A nanobody against a HicB-like antitoxin from Pannonibacter

The starting design was a 121-residue nanobody (VHH) that set all three binding loops against its target, a HicB-like antitoxin domain-containing protein from Pannonibacter. All structures and binding changes described here were computed by a model rather than measured.

Target sequence: MIRYVAFLHQDEGPGYGISFPDFPGCISAGDTLDEAIQMGTEALGFHTEVMREYGEVIPAPRDLDAILADESLAEWREGATFTHVPLIMDKGA

Starting nanobody: EVQLVESGGGLVQPGGSLRLSCAASGFTFALYLMSWVRQAPGKGLEWIGRIDVLGNTDYNPSLKSLVTISRDNSKNTLYLQMNSLRAEDTATYYCATSKGYSPSDLDYDYWGQGTTVTVSS

Computed backbone of the complex, before any changes:
């Protein structure tokens, strides 16, 4: 199962945002950490579906070591916790 | 090169309506959450709302009855519909986007130049 690194940021209030360094613009949120991860998982699936419609190549996942070493991501990962989210290609009918 | 260009601003009477557009280029528009922000003369930035790639919208509670955000991915265009405009809605309106999530509603990687709306009798 292909998994991508996700960044989780806690909002000022009780909520969480989730984003993906391998997928700029793929962003979601939830009221709890688990909800943010669930919403992010769905957003990633949809994001890659749209990428295919537009002829975009789905990038290979970078591992966490590569993400942490990438200085262009330093500002983005500031204050984040990290997790791995599976790309689910056959989701929900 | 990422570019965001707002248009549709101008002079409008109180109670009027106006639709602003934001034309996007240099990136795959359909893949980005898009936001609207405004700045009244002499004031700070005020977040209006956002629309994600699924079309779900979220609005500043103080503005949500006055605004509607939509997008047309086939035209690479973001829209802001404003109704029942008041003098206090006079501002420069910006579209903005980011590569990732920020806890701050006003911290974006890419901004347009802005379009000015003046509400005056």
């Amino acid at each position: 199962m292909i998994r991508y690194v996700a960044f989780l940021h806690q909002d000022e209030g009780p909520g969480y945002g989730i984003s993906f360094p391998d997928f700029p613009g793929c962003i979601s949120a939830g009221d709890t950490l688990d909800e943010a991860i669930q919403m992010g998982t769905e957003a990633l699936g949809f994001h890659t579906e749209v990428m295919r419609e537009y002829g975009e190549v789905i990038p290979a996942p970078r591992d966490l070591d590569a993400i942490l070493a990438d200085e262009s991501l330093a500002e983005w990962r500031e204050g984040a916790t990290f997790t791995h989210v599976p790309l689910i290609m056959d989701k929900g009918a | 090169e990422v570019q965001l260009v707002e248009s549709g601003g101008g002079l409008v009477q109180p109670g009027g309506s106006l639709r602003l557009s934001c034309a996007a280029s240099g990136f795959t528009f359909a893949l980005y959450l898009m936001s609207w922000v405004r700045q009244a003369p002499g004031k700070g930035l005020e977040w209006i709302g956002r629309i994600d790639v699924l079309g779900n919208t979220d609005y500043n509670p103080s503005l949500k009855s006055l605004v509607t955000i939509s997008r047309d991915n086939s035209k690479n265009t973001l829209y802001l519909q404003m109704n029942s405009l008041r003098a206090e809605d006079t501002a420069t309106y910006y579209c903005a986007t980011s590569k990732g999530y920020s806890p701050s509603d006003l911290d974006y990687d890419y901004w347009g130049q802005g379009t000015t709306v003046t509400v005056s009798s």

Numbering is sequential along each chain, and residues belong to the binder unless assigned to the target. In CDR1, T28, A30 and L31 lay along the target helix bearing H47, V50, M51 and Y54, while Y32 and L33 covered target P24, G25 and I27. In CDR2, V53 and L54 met target F46. In CDR3, K99 formed a backbone hydrogen bond with target G25, and Y101 and P103 rested against target H9. Each step mutated the best design so far, called the parent.

Step 1. Y101T was predicted to be very harmful. The tyrosine had lain against target H9, G17 and I27 and hydrogen-bonded to target D11. With threonine, the nanobody could not be placed reliably, perhaps because so short a side chain could not span that surface. The parent was retained.

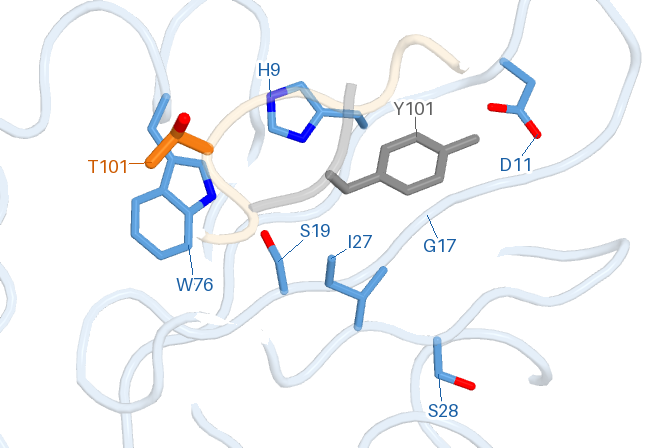
Y101T laid onto the parent's pose near target H9, D11, G17 and I27, with the old side chain gray, the new one orange and target residues blue. In every panel, a dashed line is a polar contact in that particular model; the text counts only contacts that most of the models share.

Step 2. V53I increased predicted affinity and was carried forward. Valine had touched target F46, and isoleucine reached target H47 as well. The extra carbon probably filled space beside the helix while preserving a branched, nonpolar shape.

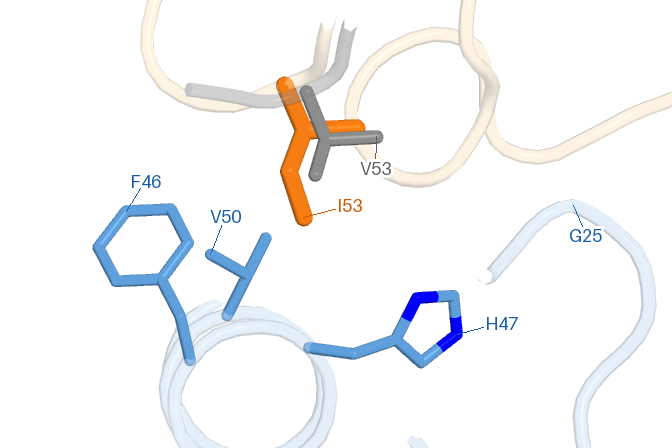
V53I beside target G25, F46, H47 and V50.

Step 3. T28L+R50F was predicted to improve binding, and both mutations were kept. L28 gave up threonine's hydrogen bond to target E56 but packed against target Y54 and E56, while position 50 only grazed target A29 before and after. Elsewhere, D52 gained a hydrogen bond to target S28, I53 reached target A43, and A30 left target Y54. Neither mutation could be credited alone.

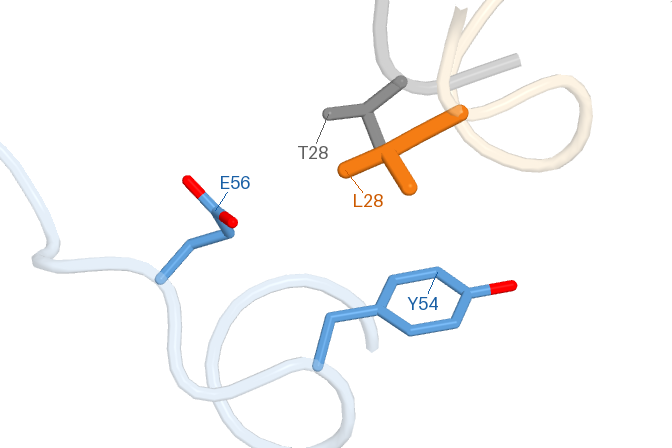
T28L beside target Y54 and E56.

Step 4. Y101R was predicted to be harmless but offered no gain, so tyrosine stayed. Arginine abandoned the ring's contacts, instead lying against target W76 and hydrogen-bonding to the backbone of target E75, while its own backbone bonded to target S19. The long side chain apparently found enough new partners to compensate.

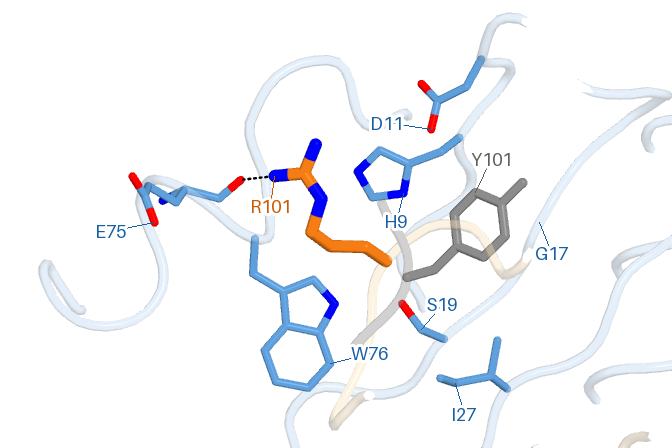
Y101R among target H9, D11, S19, E75 and W76.

Step 5. G100V weakened predicted binding and was dropped. Glycine had only brushed target I27 and W76, whereas valine packed against target F7 and W76, and the Y101 backbone gained a bond to target S19. These added contacts did not explain the loss, though branching so near the backbone may have strained the loop.

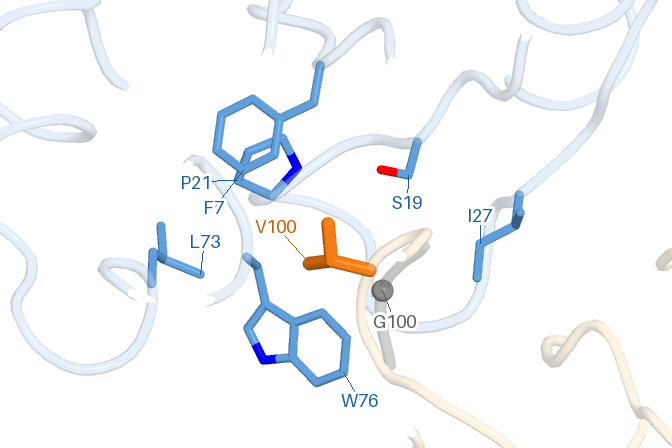
G100V near target F7, S19, P21 and W76.

Step 6. D105R had a positive predicted effect and entered the parent. Aspartate had made no lasting contact, but arginine formed a salt bridge with target D11, and P103 gained a backbone hydrogen bond with target E12. A long, positive side chain plausibly suited this acidic loop better than another negative charge.

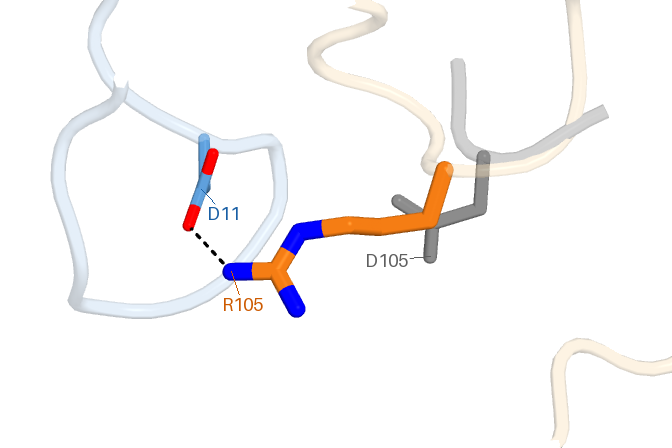
D105R beside target D11.

Step 7. S104L was predicted to impair binding and was not kept. Serine had lightly touched target E12, while leucine found no stable partner, and the backbone bond between P103 and target E12 disappeared. The bulky, nonpolar residue may have unsettled this part of CDR3.

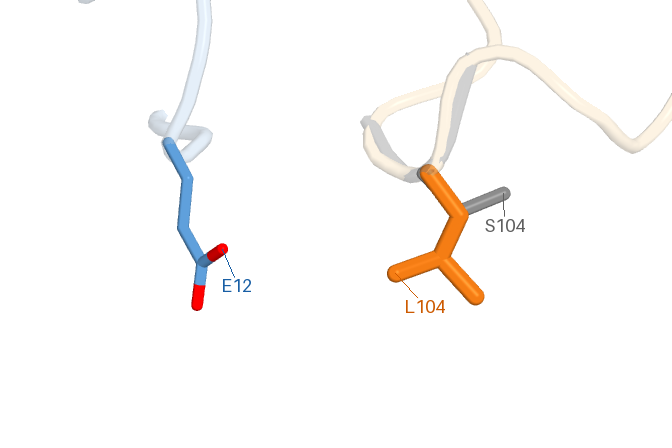
S104L beside target E12.

Step 8. D52K+Y101M sharply decreased predicted affinity and was rejected. The pair removed the side chains that had hydrogen-bonded to target S28 and D11, along with the tyrosine's ring packing. No dependable pose emerged, and the damage could not be divided between the mutations.

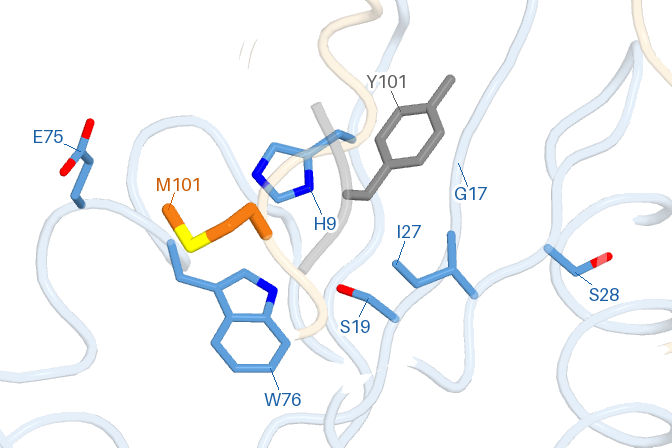
Y101M laid onto the parent's pose near target H9, G17, S19 and I27.

Step 9. With I53Y+R105K, predicted binding was much weaker, and the parent stood. Tyrosine kept isoleucine's contacts with target A43 and F46 but lost target C26 and H47, and lysine did not maintain the salt bridge to target D11. CDR1 contacts also changed, with L33 losing a backbone bond to target G25. Crowding at 53 and shorter reach at 105 could both have contributed.

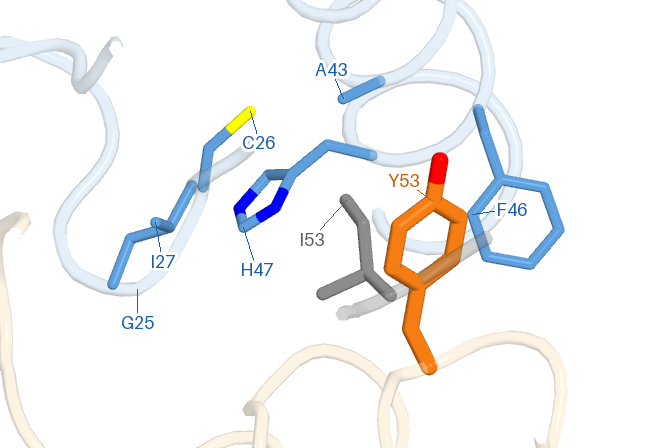
I53Y among target C26, A43, F46 and H47.

Step 10. Y101N had a strongly negative predicted effect and was discarded. Asparagine touched only target W76, giving up target H9, D11, G17 and I27, and the bond from P103 to target E12 was lost too. Like threonine, it seemed too short either to replace the ring or to compensate as arginine had.

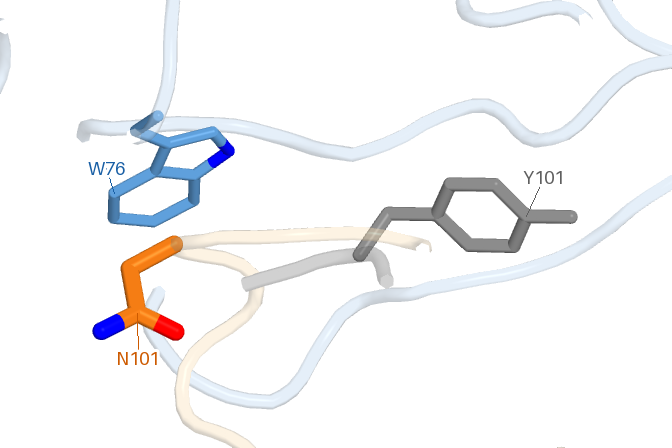
Y101N near target W76, with the parent laid onto the new pose.

Step 11. L31Y was predicted to be harmful, so leucine remained. Tyrosine preserved the contacts with target H47, V50 and M51 and added a hydrogen bond to target E56, but L28 lost its hold on target Y54 and E56. The larger ring apparently gained its contact at a neighbor's expense.

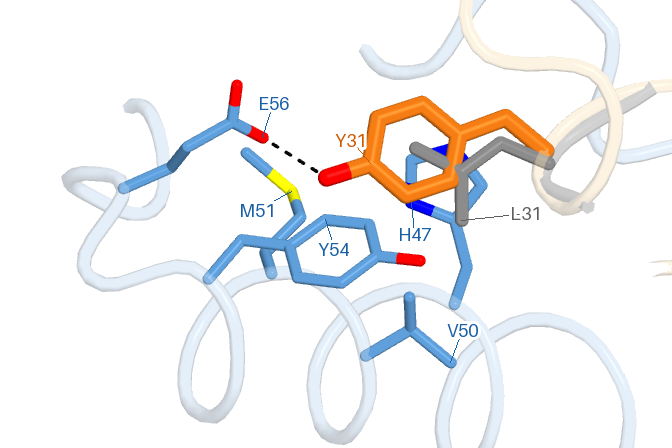
L31Y among target H47, V50, M51, Y54 and E56.

Step 12. Y32H decreased predicted affinity and was set aside. Tyrosine had covered target P24 and G25, whereas histidine reached only the glycine. Aromatic faces pack well against proline, and the smaller, more polar ring probably forfeited that benefit.

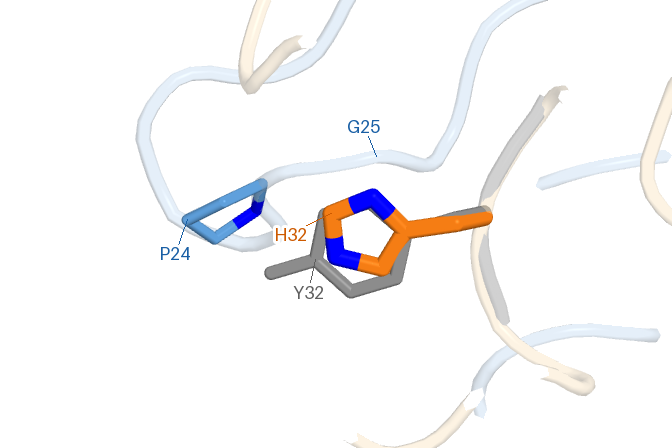
Y32H beside target P24 and G25.

Step 13. L33G was predicted to impair binding and was not adopted. The backbone bond to target G25 survived, but leucine's packing against target I27 vanished. F50 now touched that isoleucine, apparently without replacing the lost nonpolar cover.

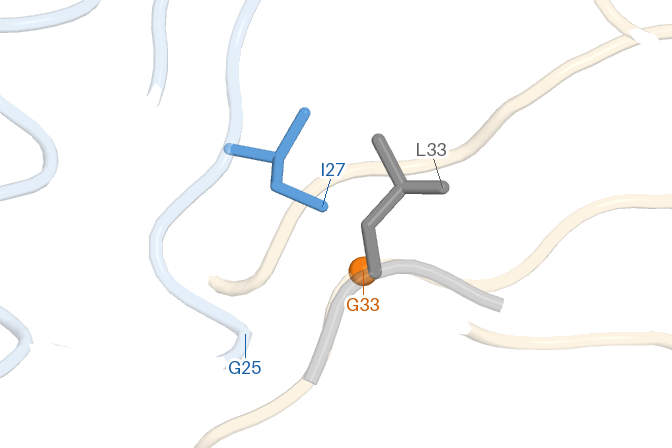
L33G beside target G25 and I27.

Step 14. I53H+P103N was predicted to be very harmful, leaving the parent unchanged. Histidine kept isoleucine's partners and added a hydrogen bond to the backbone of target A43. Asparagine, however, lost proline's packing against target H9 and its backbone bond to target E12, and D52 lost its bond to target S28. Either a looser CDR3 or a polar ring in a largely nonpolar site could have been responsible.

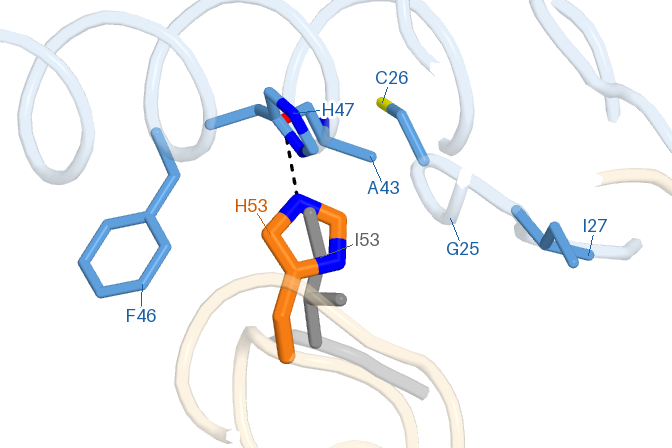
I53H among target C26, A43, F46 and H47.

Step 15. S104N left predicted binding about the same, and serine was retained. Both residues merely skimmed target E12, while D52 gained packing against target S28 and K99 lost contact with target W76. Unlike leucine, asparagine preserved the neighboring backbone bond to target E12, which may explain why it was tolerated.

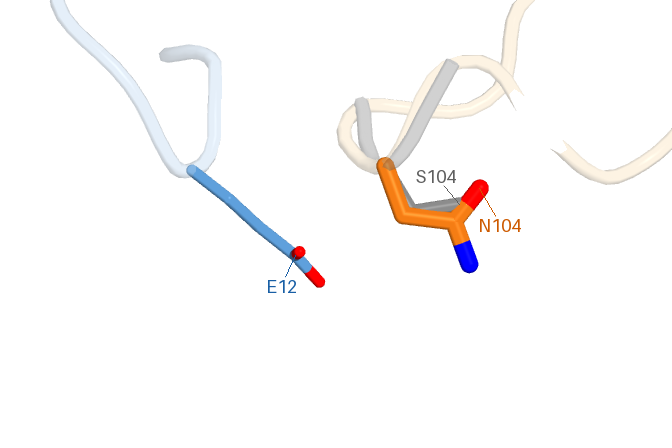
S104N beside target E12.

Step 16. G100L strengthened predicted binding and gave the new parent. Where glycine had made only glancing contact, leucine nestled against target F7, S19, F20, P21 and W76. The Y101 backbone bonded to target S19, P103 reached target D11, and D109 replaced K99 against target W76. Branching one carbon farther out than valine, leucine probably entered this hydrophobic hollow more deeply and with less strain.

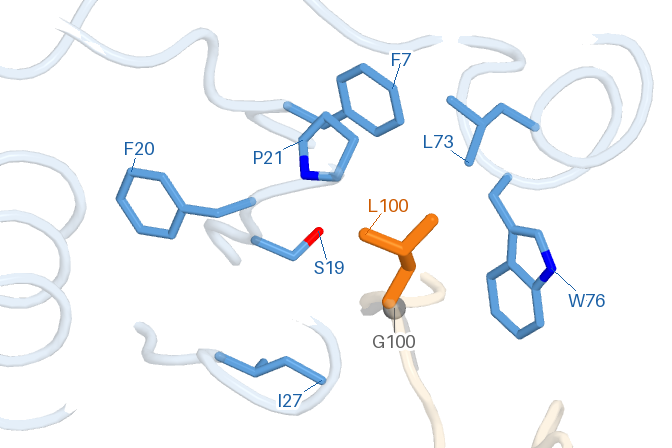
G100L among target F7, S19, F20, P21 and W76.

Step 17. L100W had a negative predicted effect, so leucine stayed. Tryptophan reached target L73 and hydrogen-bonded to the backbone of target F20, but lost the packing against target F7 and F20. The broad, rigid ring seemed to match the hollow less well.

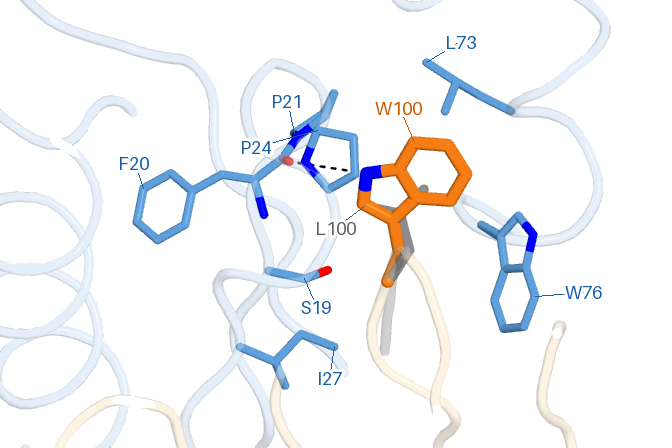
L100W among target S19, F20, P21, L73 and W76.

Step 18. L54I+K99L lowered predicted affinity and was not carried forward. Isoleucine at 54 kept target F46 but lost target E42 and A43. Leucine at 99 reproduced lysine's packing against target P24 and its backbone bond to target G25, while Y101 lost packing against target D11. Reduced helix coverage was a plausible cause, although removing lysine's charge could also have mattered.

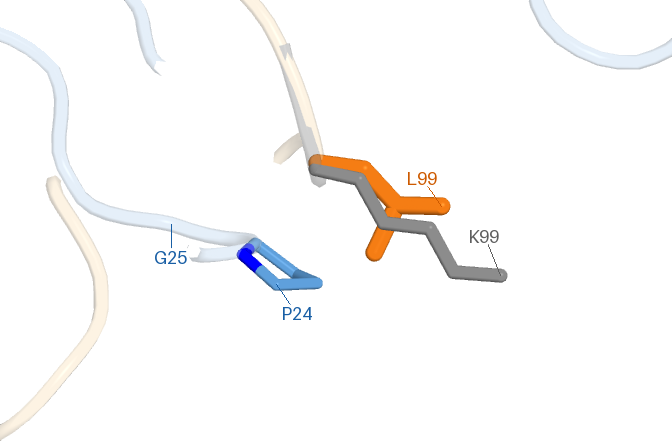
K99L beside target P24 and G25.

The best design came from step 16 and carried T28L+R50F+V53I+G100L+D105R. Its predicted binding was much stronger than that of the starting design, and its interface was modelled with confidence.

Final nanobody: EVQLVESGGGLVQPGGSLRLSCAASGFLFALYLMSWVRQAPGKGLEWIGFIDILGNTDYNPSLKSLVTISRDNSKNTLYLQMNSLRAEDTATYYCATSKLYSPSRLDYDYWGQGTTVTVSS

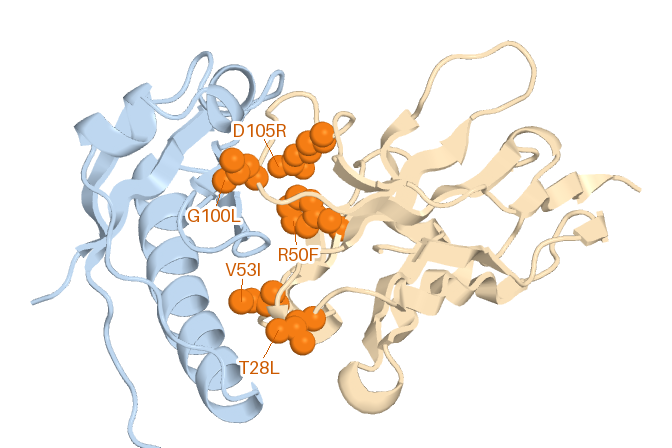
The final complex, with the target pale blue, the binder pale orange and the side chains that differ from the start as orange spheres.

Along the target helix, the predictions favored medium-sized aliphatic side chains: L31 and I53, with L28 and L54 supported only by paired mutations. Over target P24, G25 and I27 they favored tyrosine at 32 and leucine at 33, accompanied by backbone bonds from positions 33 and 99 and a nearby hydrogen bond from D52 to target S28. In CDR3 they favored leucine at 100 for the hollow by target F7 and W76, a large residue at 101 (tyrosine, with arginine tolerated), and arginine at 105 for target D11. Proline at 103 and a small polar residue at 104 accompanied the backbone bond to target E12.

The predictions disfavored short side chains at 101, trimming 32 or 33, valine at 100 and leucine at 104. They also disfavored exchanging a well-fitted leucine at 31 or 100 for a larger aromatic residue, even when the ring brought a new hydrogen bond.